# Nanobody design against a Schistocerca farnesol dehydrogenase-like protein

A tryptophan on a helix was the most distinctive residue of this site, a large aromatic side chain among mostly charged and polar neighbours. The target was a farnesol dehydrogenase-like protein from Schistocerca, possibly a single domain, and the binder was a nanobody. Every structure and binding outcome here came from computation, and none was measured.

Target sequence: MDRWRGRVAVVTGASAGIGAAVVRALLRHGVTVVGMARRPDRVQELAKDAGGGRLHALKGDVSQEGDVVAAFQWVRQHLGAVHILVNNAGIYSEASLTEATEEDMRRVVEVNLLGLSLCTREAVRLMLDHGVHDGHIVHIGSALAQRLPETSEGALSVATKHGVRCLAEGLRRDLAGRGARTRVTVISPGLVLTDVFHDFKVLTREAVLSRPHLRPEDVADALLYALSTPPHVQVNELVVEAVAQGSQPQTQL

Starting nanobody: QVQLQESGGGLVQAGGSLRLSCAASGSIYRIYTMGWYRQAPGKQRELVAAIDDDGDIDYANSVKGRFTISRDNAANTVYLQMNSLKPEDTAVYYCNVFALTTDGESDYYWGQGTQVTVSS

Numbering is sequential along each chain and follows no antibody scheme. Each round changed the best design so far, called the reference.

The target presented W74 and H78 on a helix, a helical stretch from P40 to E45, strand residues H56, A57 and K59, and loop residues R38 and R39. In the starting model, the binder's D52, D53 and D54 in CDR2 formed salt bridges with target K59, while its CDR3 reached from target P40 to W74.

## Round 1: Y29F/G104L/Y108S

Binder Y29 in CDR1 packed against target W74. In CDR3, the G104 backbone hydrogen-bonded to target H56, and Y108 grazed target D41 and E45. These changes produced weaker predicted binding. The variant could not be placed reliably; leucine may have restricted a backbone that needed glycine, but no change was isolated.

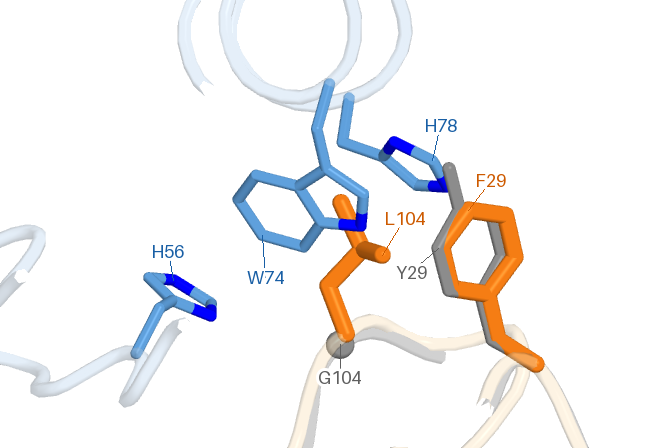
G104L and Y29F laid onto the reference pose near target H56, W74 and H78, with old side chains gray, new ones orange and target residues blue. Throughout, dashed lines are the polar contacts of just the one model drawn; some don't hold up in repeat predictions, and the text doesn't count them.

## Round 2: L100M/T102G/Y108L

In CDR3, L100 rested on target W74, T102 brushed target H78, and Y108 lay at the edge of target D41 and E45. The predicted outcome was an improvement, and this became the reference.

L108 packed against target D41, Q44 and E45, while M100 only skimmed W74 and G102 had no lasting contact. The pose shifted: binder T33 packed on and hydrogen-bonded to target D41, and framework Y37 hydrogen-bonded to target E45. Binder Y29 left W74, and Y32 lost target P40 and the A57 backbone. Leucine may have let the binder settle against the helix, though the credit belonged to the combination.

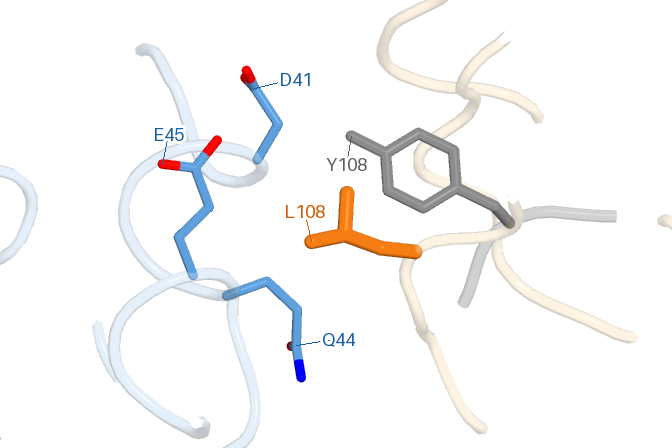
Y108L beside target D41, Q44 and E45.

## Round 3: D58Q/G104K

Binder D58 in CDR2 now formed salt bridges with target R39 and R42, and G104 lightly touched target W74 and H78. The mutant looked like a step backward in the prediction. No dependable pose emerged. Removing a negative charge beside the arginines was a plausible cause, though the lysine may have contributed.

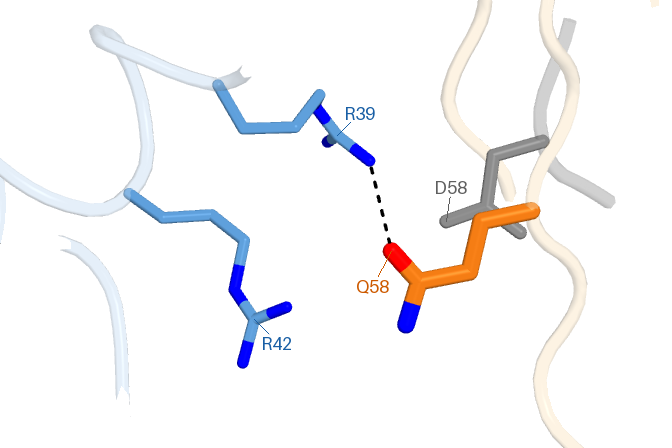
D58Q beside target R39 and R42.

## Round 4: F98A/D107S

Binder F98 in CDR3 packed against target P40, D41, Q44 and A57, whereas D107 only grazed Q44. With these changes, predicted recognition deteriorated sharply. The binding mode became uncertain. Losing the broad ring seemed the likelier cause, since alanine could not cover the same surface.

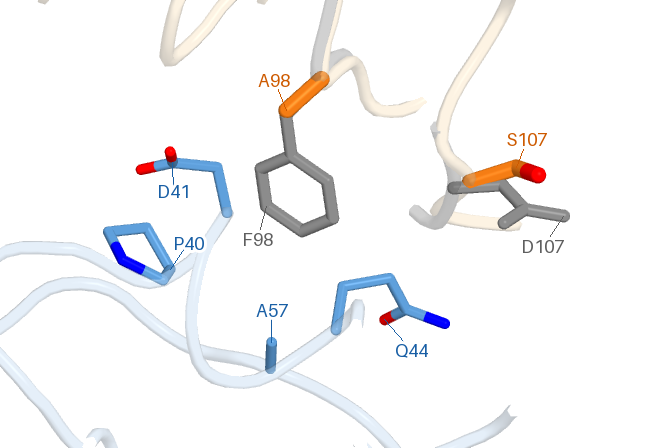
F98A and D107S laid onto the reference pose near target P40, D41, Q44 and A57.

## Round 5: D58S

This round changed only the aspartate paired with target R39 and R42. The variant was dropped, with far worse predicted binding. It had no trustworthy pose, and serine was probably too short and lacked the charge to hold the arginines.

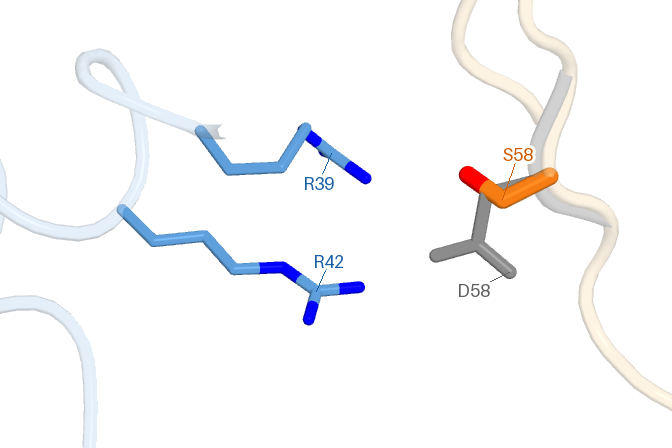
D58S laid onto the reference pose near target R39 and R42.

## Round 6: D58E/G102D

Binder D58 bridged to target R39 and R42, and G102 had no steady partner. The pair produced tighter predicted binding and became the reference. E58 kept both salt bridges, while D102 stayed clear of the target. Glutamate's extra reach may have improved the geometry, but the two effects were not separated.

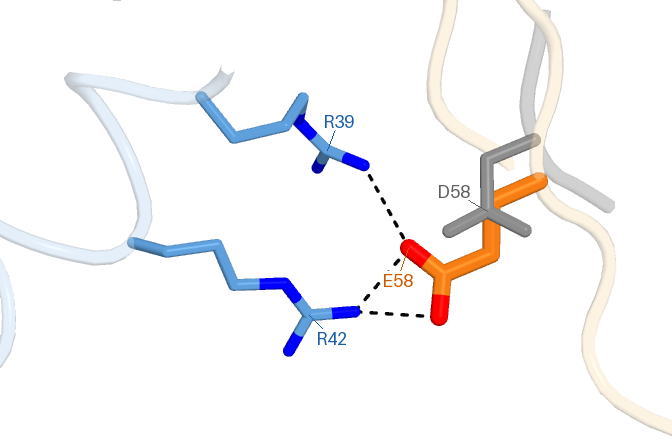
D58E beside target R39 and R42.

## Round 7: D54F/F98L/M100K

Binder D54 paired with target K59, F98 covered the target patch around P40, and M100 brushed target W74. The computed outcome for engagement was a large loss. The model found no convincing placement. Giving up a salt bridge and an aromatic ring together could have explained this.

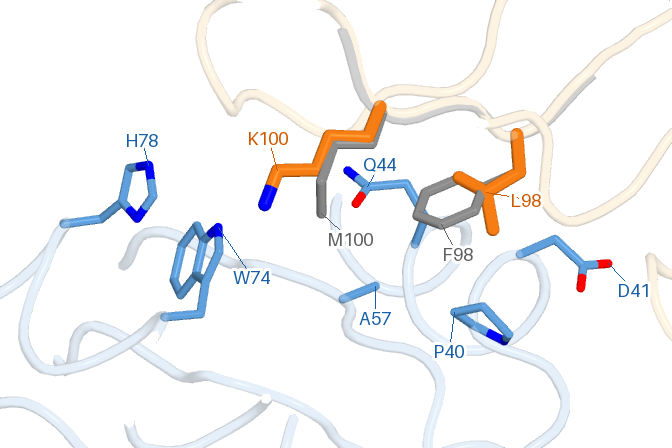
F98L and M100K laid onto the reference pose near target P40, D41, Q44, A57, W74 and H78.

## Round 8: D53W/D54Y/S106M

Binder D53 and D54 formed salt bridges with target K59, and D53 also packed against it. S106 in CDR3 made slight contact with target Q44 and A57. In the model, this mutant looked like a long step backward. Its pose was unresolved, perhaps because bulky neutral rings had replaced much of the negative charge around the lysine.

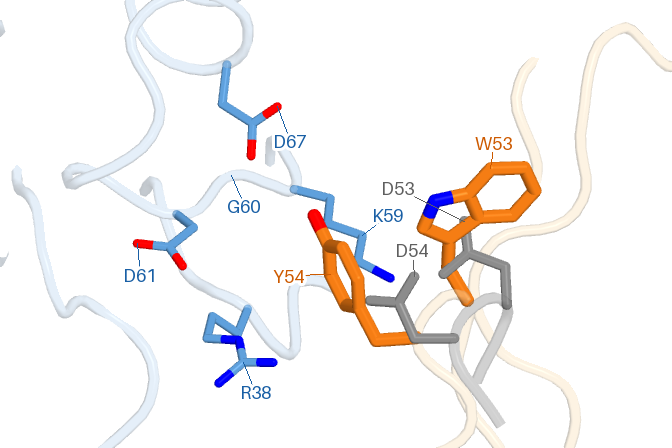
D54Y and D53W laid onto the reference pose near target R38, K59, G60, D61 and D67.

## Round 9: L108R

Binder L108 packed along target D41, Q44 and E45. With arginine there, predicted recognition deteriorated.

R108 formed a salt bridge with target D41, but the pose shifted, and binder T33 and Y37 lost their hold on D41 and E45. Binder Y29 returned to target W74, Y32 returned to P40, and M100 met target L58. The new charge pair apparently did not repay the lost packing and hydrogen bonds, even on an acidic helix.

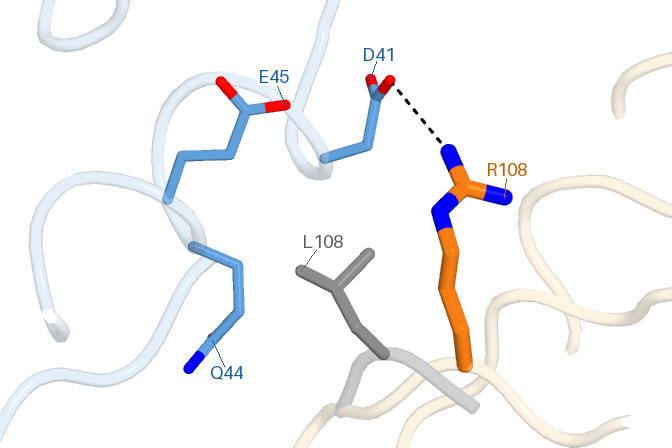
L108R beside target D41, Q44 and E45.

## Round 10: D102P

Binder D102 in CDR3 had no steady contact with the target. The proline variant was a keeper, predicted to bind better, and became the reference. P102 made no steady contact either, so contacts did not explain the gain. Proline may have stiffened the loop in a useful shape.

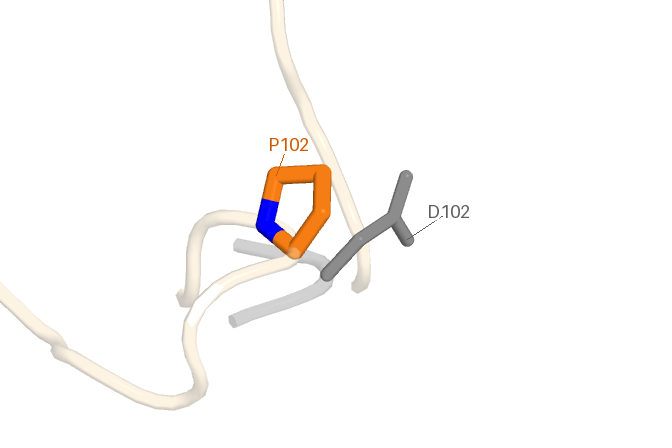
D102P, with no target residue close enough to be drawn.

## Round 11: Y32P/F98N/L108I

Binder Y32 in CDR1 leaned on target K59, F98 covered target P40, D41, Q44 and A57, and L108 lay along the same helix. The changes produced much weaker predicted binding. No reliable complex was obtained. Three packing residues had changed at once, so isoleucine at 108 could not be judged separately.

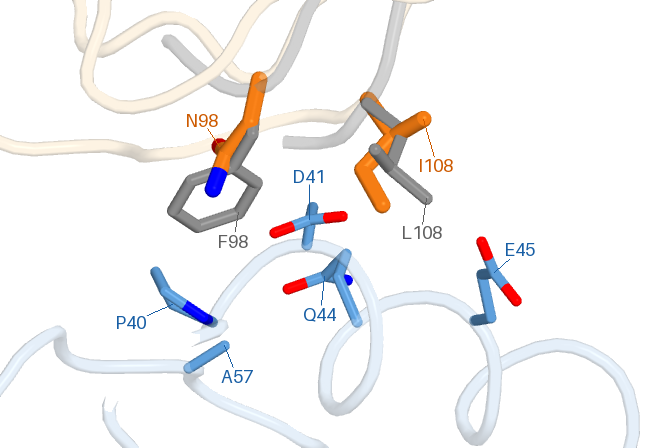
F98N and L108I laid onto the reference pose near target P40, D41, Q44, E45 and A57.

## Round 12: E58Q

Binder E58 formed salt bridges with target R39 and R42. The predicted outcome of swapping it for glutamine was a large loss. Q58 managed only a hydrogen bond to R39. Because the two side chains are nearly the same size, this was the clearest sign that the position needed negative charge.

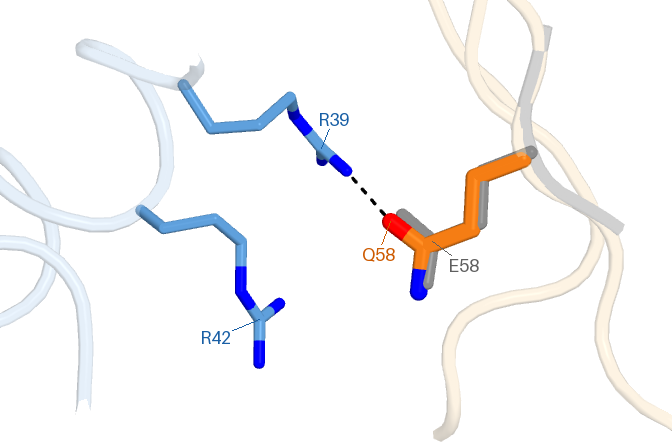
E58Q beside target R39 and R42.

## Round 13: E58D/L108K

Binder E58 held the target's arginine pair, and L108 packed on target D41, Q44 and E45. The modelled mutant looked like a major step backward. Its placement was uncertain. Aspartate had served at 58 in earlier references and arginine had fared poorly at 108, so lysine was the stronger suspect.

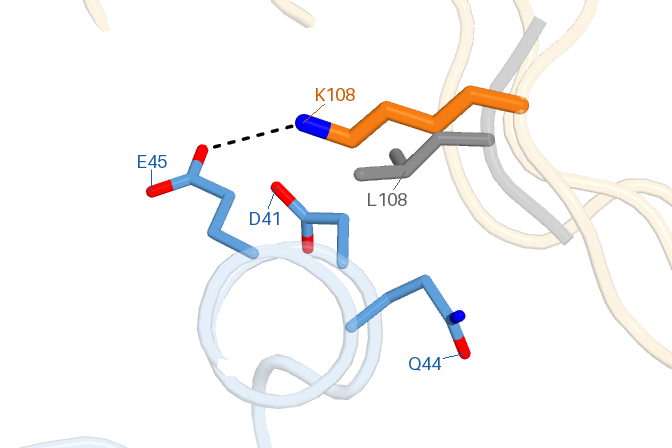
L108K beside target D41, Q44 and E45.

## Round 14: Y29Q/E105F

Binder Y29 no longer had a steady contact, and E105 in CDR3 just reached target H56. With these changes, predicted recognition improved, and the variant became the reference. F105 packed against target H56, W74 and H78, while Q29 stayed unengaged. A ring among these aromatic side chains was the likely source of the gain, although E105F was not tried alone.

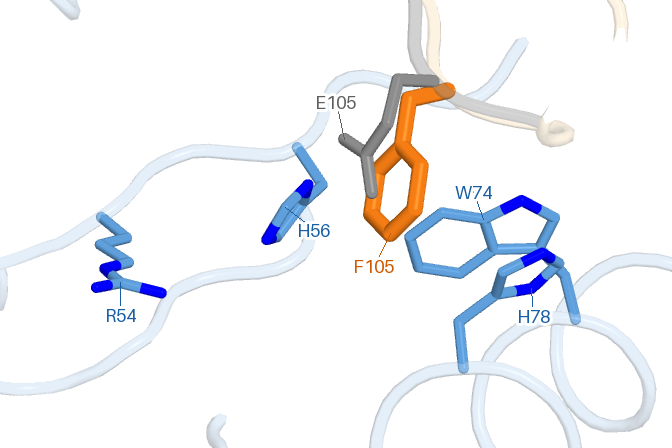
E105F among target R54, H56, W74 and H78.

## Round 15: P102S/L108G

Binder P102 had no lasting contact, while L108 lay against target D41, Q44 and E45. This variant was dropped, as its predicted binding was far worse.

G108 only grazed Q44, and S102 remained unengaged. Binder Y32 packed on target P40 and D53 on K59, but binder R30 came near the like charge of K59. Lost leucine packing and a looser loop could both have contributed.

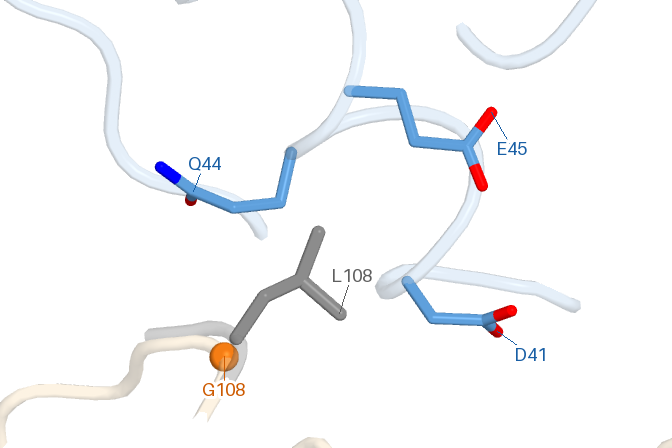
L108G beside target D41, Q44 and E45.

## Round 16: F98K

Binder F98 sat against target P40, D41, Q44 and A57. Lysine there produced much weaker predicted binding. The model could not settle on a pose. Despite the nearby D41, a flexible charged chain was probably a poor substitute for a flat ring.

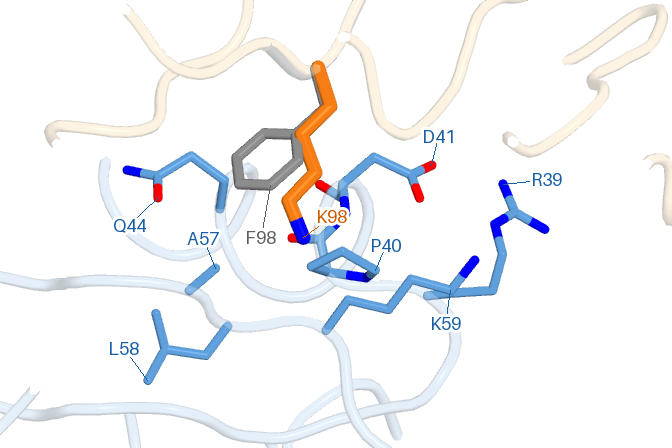
F98K laid onto the reference pose near target R39, P40, D41, Q44, A57, L58 and K59.

## Round 17: F98Y

Tyrosine replaced the phenylalanine that covered target P40, D41, Q44 and A57. The predicted outcome was essentially no change, and the reference kept F98. Y98 preserved the packing and added hydrogen bonds to target Q44 and the A57 backbone. These may only have offset the cost of taking its hydroxyl out of water.

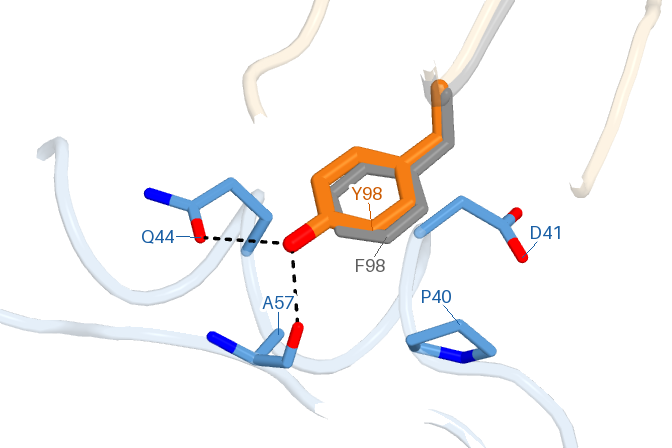
F98Y beside target P40, D41, Q44 and A57.

## The resulting design

The best design was the reference from round 14, carrying Y29Q/D58E/L100M/T102P/E105F/Y108L relative to the start. Its predicted binding was far better than the starting nanobody's, and its interface was modelled with confidence.

Final sequence: QVQLQESGGGLVQAGGSLRLSCAASGSIQRIYTMGWYRQAPGKQRELVAAIDDDGDIEYANSVKGRFTISRDNAANTVYLQMNSLKPEDTAVYYCNVFAMTPDGFSDLYWGQGTQVTVSS

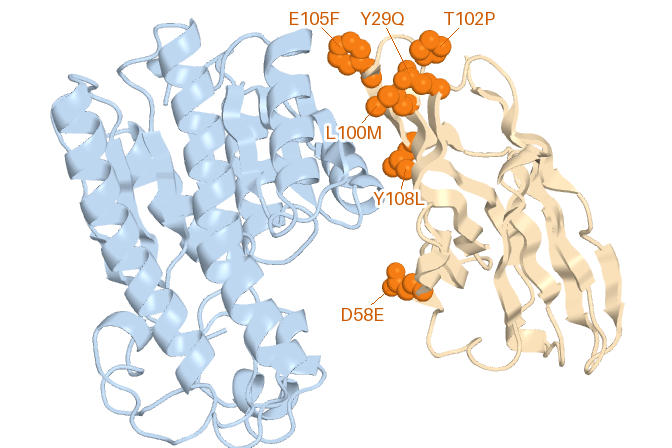
The whole final complex, with the target pale blue, the binder pale orange and side chains that differ from the start as orange spheres.

## What the target wanted from a binder

The predictions favored acidic side chains opposite the target's basic ones. Binder position 58 needed a carboxylate for target R39 and R42, with glutamate in the best design. Binder D52, D53 and D54 met target K59 alongside Y32, though these were changed only in combinations, and D52 not at all.

For packing, the predictions favored phenylalanine or tyrosine at binder position 98, over target P40, D41, Q44 and A57. They also favored leucine at 108 along the helix, where binder T33 and Y37 supplied hydrogen bonds. Phenylalanine at 105 suited target H56, W74 and H78, with the backbone of binder D103 and G104 bonding to H78 and W74. Proline at 102 helped without a steady contact.

The changes to avoid, by these predictions, were neutral residues at 58, non-aromatic residues at 98, and positive charge or very small side chains at 108. Replacing the aspartates around target K59 or enlarging binder G104 also looked risky, on evidence from combined changes only.